# Fitting a nanobody to a Holliday junction resolvase

An arginine projects from a helix of the target, an archaeal Holliday junction resolvase, and meets all three binding loops (CDRs) of the starting nanobody.

Target: MSSVYERELKGIFEGDEKTLSKITKTCSALEKGNYYLTQGKPFIVVRAAGSFGVDLVALRGDISFLMEIKSSNTDTLHFSSVDGKLQRQAEKMQRECEKTRTLPVYGFRLKGHGGDSWRLFTMEIQKLEGRAKILQNRLPKLALSKSGNFIMRWEDGLPLSDFLVYLCK

Starting binder: QVQLVETGGGLVQAGGSLRLSCATSGFTLIDYREGWYRQAPGKERELVASINDSGITQYADSVKGRFTISRDNAKNTISLEMNSLKPDDTAVYYCNIRDSLNPKDQNWGQGTQVTVSS

All structures and binding changes here are computed predictions, not laboratory measurements. Each round makes substitutions in the incumbent, the best binder so far.

## Round 1: Y32K, R33K, L101F

In CDR1, R33 forms a salt bridge with target E91 and hydrogen-bonds to Q94. Y32 and CDR3's L101 graze target R95 and R88, respectively. The substitutions greatly loosen the predicted grip. No reliable pose emerges, perhaps because lysine cannot reproduce arginine's branched hydrogen bonding.

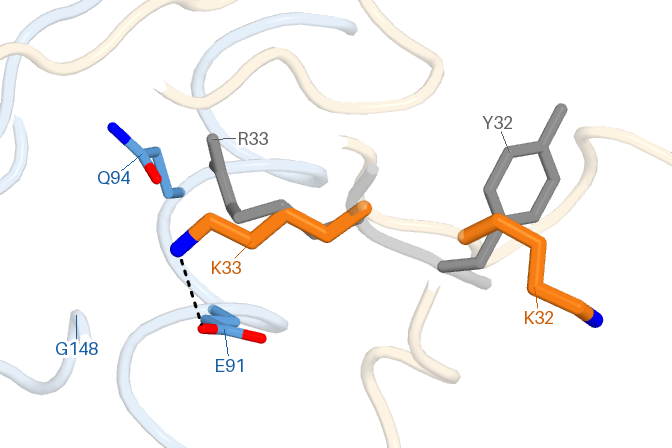
R33K and Y32K, with old side chains gray, new ones orange, and target E91, Q94 and G148 blue. Throughout, dashed lines are the polar contacts of just the one model drawn; a bond that most other predictions lack is treated as absent in the text.

## Round 2: S54L, Q58I, P103E

In CDR2, S54 skims target R95 and Q58 rests on target L144; CDR3's P103 lies against target Q87 and R88. With these substitutions, binding should weaken sharply. The binder cannot be placed confidently, leaving the cause unclear.

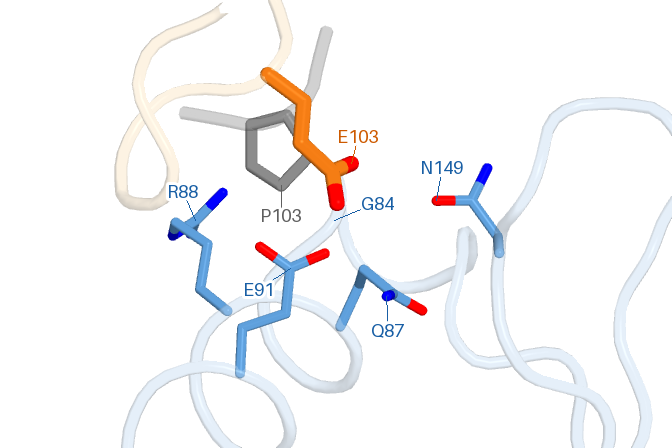
P103E beside target Q87 and R88.

## Round 3: S54G, I56F, T57N

Within CDR2, S54 brushes target R95, I56 sits against target Q94 and E98, and T57 hydrogen-bonds to target Q126. This variant has far lower predicted affinity. F56 trades E98 for target E124 and Q126, and N57 loses the hydrogen bond. The ring may be too bulky for isoleucine's place.

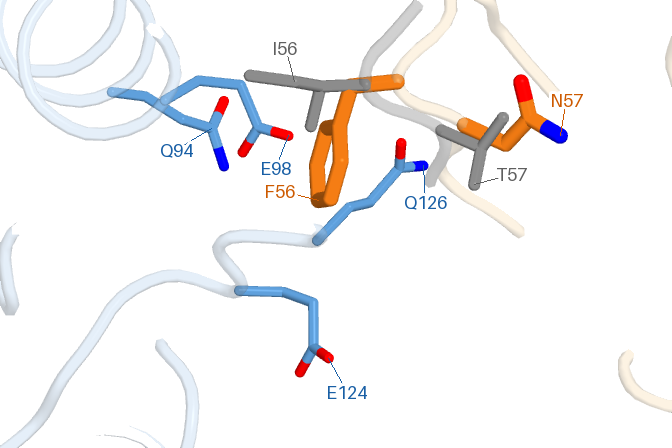
I56F and T57N with target Q94, E98, E124 and Q126.

## Round 4: S54Y, Q58I, S100W

CDR3's S100 hydrogen-bonds to target R95, which S54 grazes, while Q58 meets target L144. Once they are replaced, the modelled grip is much looser. No dependable pose results; two added aromatic side chains might crowd R95.

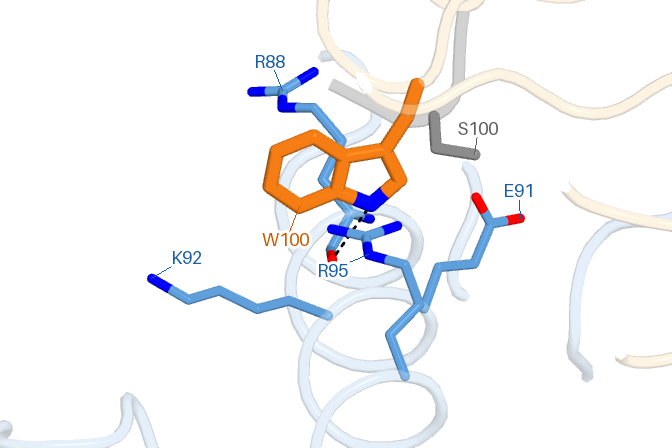
S100W among target R88, E91, K92 and R95.

## Round 5: R33N, Y59L

R33 engages target E91 and Q94, whereas CDR2's Y59 hardly reaches target L144. When this pair is applied, binding should weaken greatly. N33 and S100 hydrogen-bond to E91, but binder R98 loses its bonds to target G148 and N149. A neutral amide probably cannot replace the salt bridge.

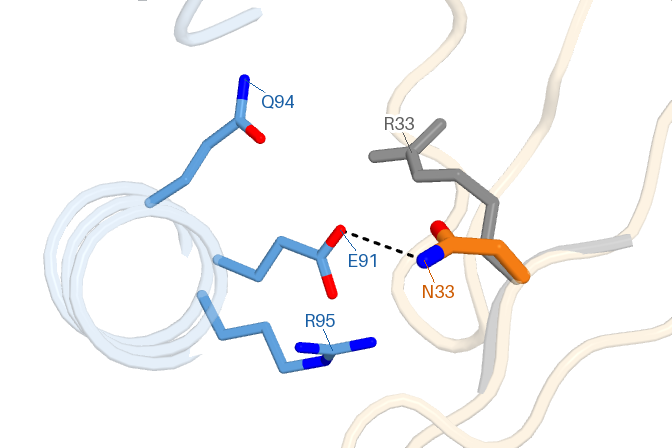
R33N near target E91, Q94 and R95.

## Round 6: Y32V, T57S, R98K

CDR3's R98 pairs with target E91 and hydrogen-bonds to N149 and the G148 backbone. T57 bonds to target Q126, and Y32 skims target R95. The change is predicted to reduce affinity. K98 merely brushes target S147, and S57 loses Q126. Charge alone seems insufficient at position 98, though either loss could matter.

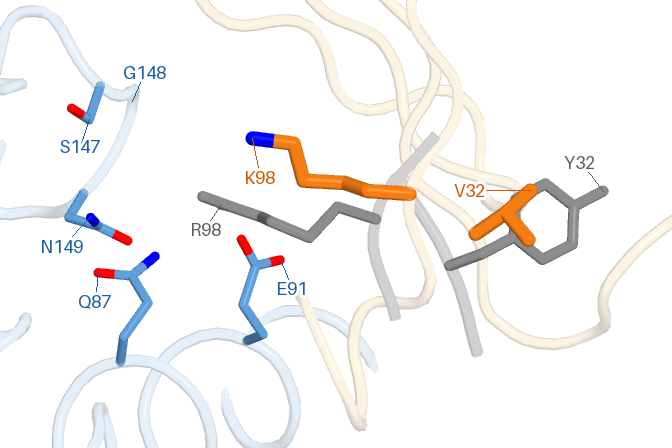
R98K and Y32V with target E91, S147, G148 and N149.

## Round 7: D31N, I56V, S100T

CDR1's D31 forms a salt bridge with target R95, S100 hydrogen-bonds to the same arginine, and I56 leans on target Q94 and E98. Altering them tightens the predicted grip, and this design becomes the incumbent.

N31 and T100 both hydrogen-bond to R95, and V56 keeps isoleucine's partners. T100 also presses against target E91 and S54 settles onto E98, although binder R98 loses its salt bridge. Threonine's extra methyl and the smaller valine may give a closer fit.

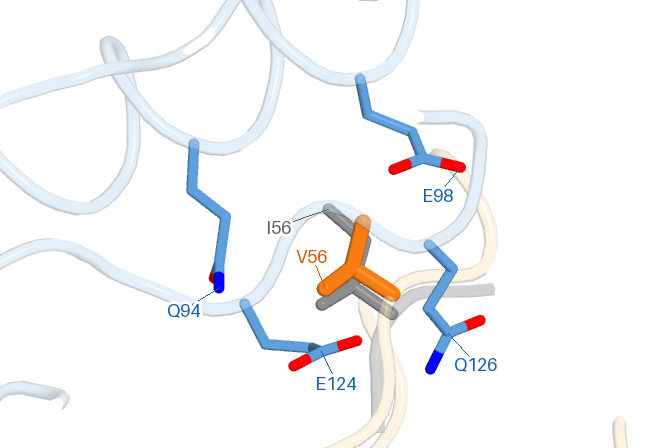
I56V beside target Q94 and E98.

## Round 8: S54P, V56L, R98S

S54 and V56 touch target E98, V56 also meets Q94, and R98 now hydrogen-bonds to target N149 and the S147 backbone. After substitution, binding should be far weaker. The pose is uncertain; proline may distort CDR2, and serine lacks arginine's reach.

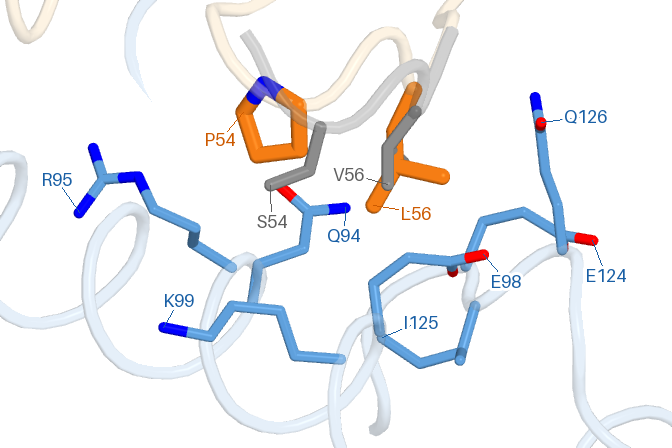
V56L and S54P near target Q94, R95 and E98.

## Round 9: Q58Y, L101Q

Q58 rests on target L144, and L101 grazes target R88. The variant is roughly neutral for predicted affinity, so the incumbent stays. Y58 keeps L144, adds target F150 and hydrogen-bonds to target Q94, while R33 loses its own bond to Q94. Gains and losses plausibly cancel.

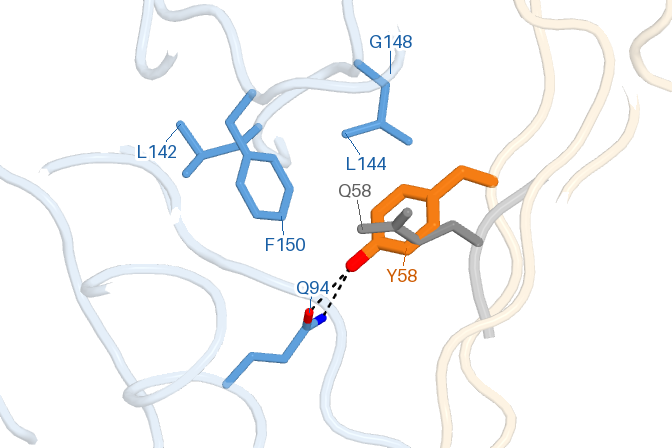
Q58Y with target Q94, L144 and F150.

## Round 10: D53N, G55S, Y59V

In the incumbent, these CDR2 residues only brush target R95, Q126 and L144, respectively. Replacing them loosens the computed grip severely. The contacts hardly change and do not explain this, though lost attraction to R95 or lost glycine flexibility could contribute.

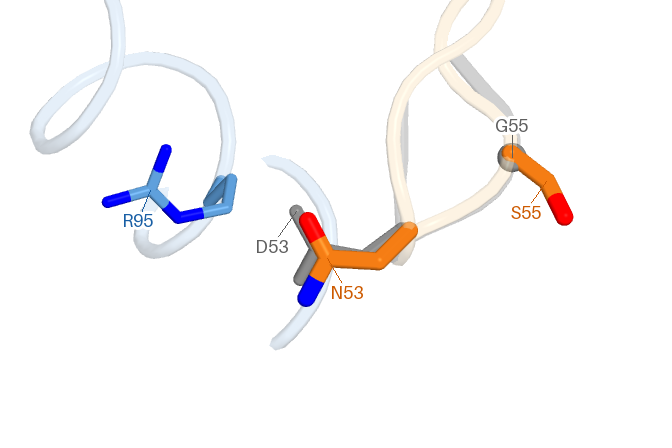
D53N and G55S near target R95.

## Round 11: V56L, L101T, K104V

V56 lies against target Q94 and E98, while CDR3's L101 and K104 skim target R88 and D83. With these substitutions, binding should weaken. L56 additionally reaches target I125 and Q126, but S54 leaves E98 and V104 has no stable partner. The longer leucine may displace CDR2 even as it touches more.

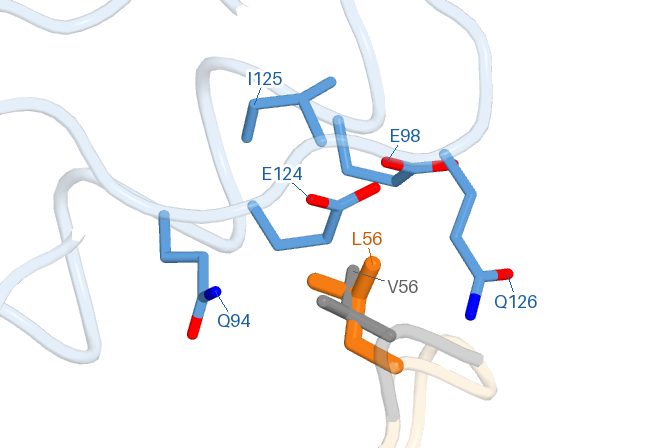
V56L among target Q94, E98, I125 and Q126.

## Round 12: N52Y, P103L

CDR2's N52 scarcely reaches target Q94, and P103 rests on target R88. The pair is predicted to enhance affinity and is carried forward.

Y52 lies against target E91 and hydrogen-bonds to it, L103 covers target G84, Q87 and R88, and binder R98 regains its salt bridge to E91. Both larger side chains probably fill unused space, leucine by meeting the nonpolar stems of polar residues. Their contributions cannot be separated.

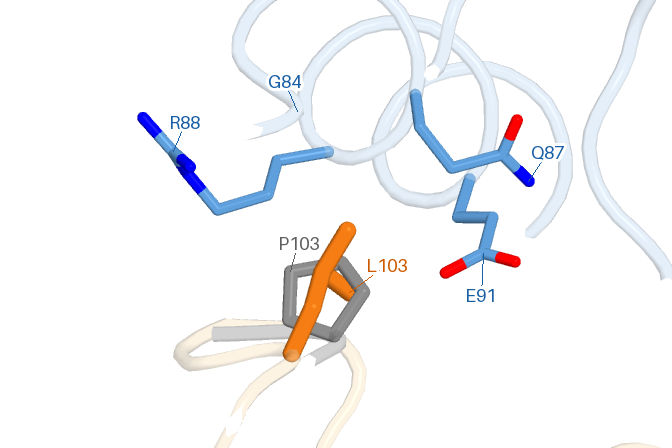
P103L with target G84, Q87 and R88.

## Round 13: E34R, T57I, L101E

CDR1's E34 has no lasting target contact, while T57 and L101 graze target Q126 and R88. The altered binder has a tighter predicted grip and becomes the incumbent.

The contacts offer no clear reason: R34 stays out of contact, I57 and E101 remain peripheral, and R33 loses its salt bridge to target E91. Longer-range attraction between E101 and R88 is one possibility.

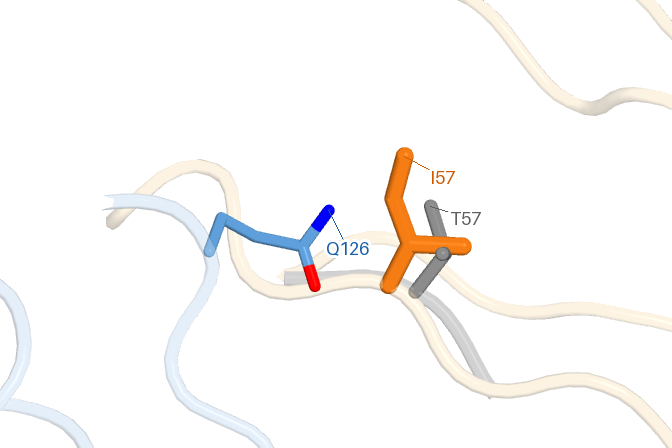
T57I beside target Q126.

## Round 14: S54D, R98Y

S54 sits against target E98, and binder R98 pairs with target E91. When both are replaced, binding should weaken drastically. No trustworthy pose is found. Adding a negative charge and removing a positive one probably suits these glutamates poorly.

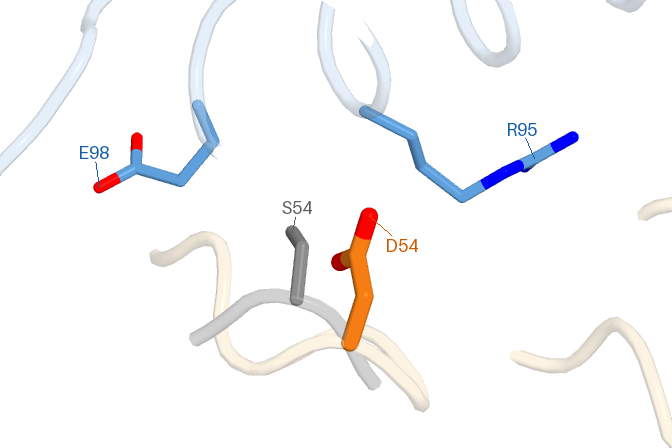
S54D near target R95 and E98.

## Round 15: N31E, Y32W, D53Y

All three residues meet target R95: N31 by a hydrogen bond, Y32 glancingly, and D53 by a salt bridge. This variant greatly reduces predicted affinity. E31 gains a salt bridge to R95, but W32 and Y53 disengage, and T100 loses target E91 and R95. The new charge pair apparently cannot replace that network.

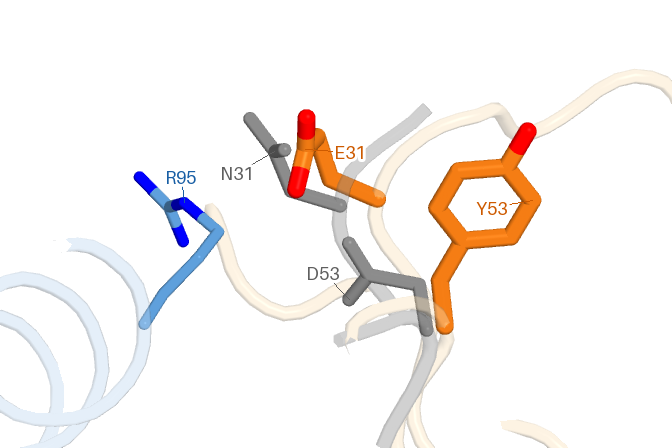
N31E and D53Y around target R95.

## What the target wants

The best design comes from round 13. It carries D31N, E34R, N52Y, I56V, T57I, S100T, L101E and P103L, and is predicted to bind far better than the start.

Final binder: QVQLVETGGGLVQAGGSLRLSCATSGFTLINYRRGWYRQAPGKERELVASIYDSGVIQYADSVKGRFTISRDNAKNTISLEMNSLKPDDTAVYYCNIRDTENLKDQNWGQGTQVTVSS

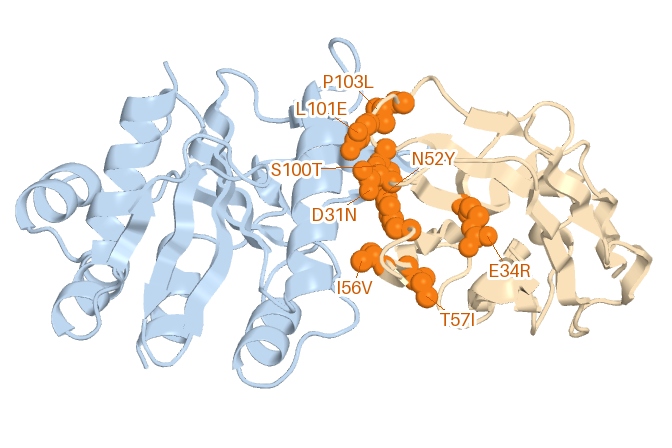
The final complex, with the target pale blue, the binder pale orange and the changed side chains as orange spheres.

The predictions favor a polar network around target R95 and E91. Binder N31 and acidic D53 hold the arginine, Y52 and basic R98 hold the glutamate, and compact T100 touches both. Alongside, they favor serine at 54, a small hydrophobic side chain at 56 and leucine at 103. Binder R33, Q58 and framework residues Y37, E46 and L47 secure a second patch, between target L144 and G148.

The predictions disfavor replacing binder R33, D53, S54 or R98, and placing bulky side chains at 56 or 100. Because the substitutions come in groups, each single-position preference remains an inference.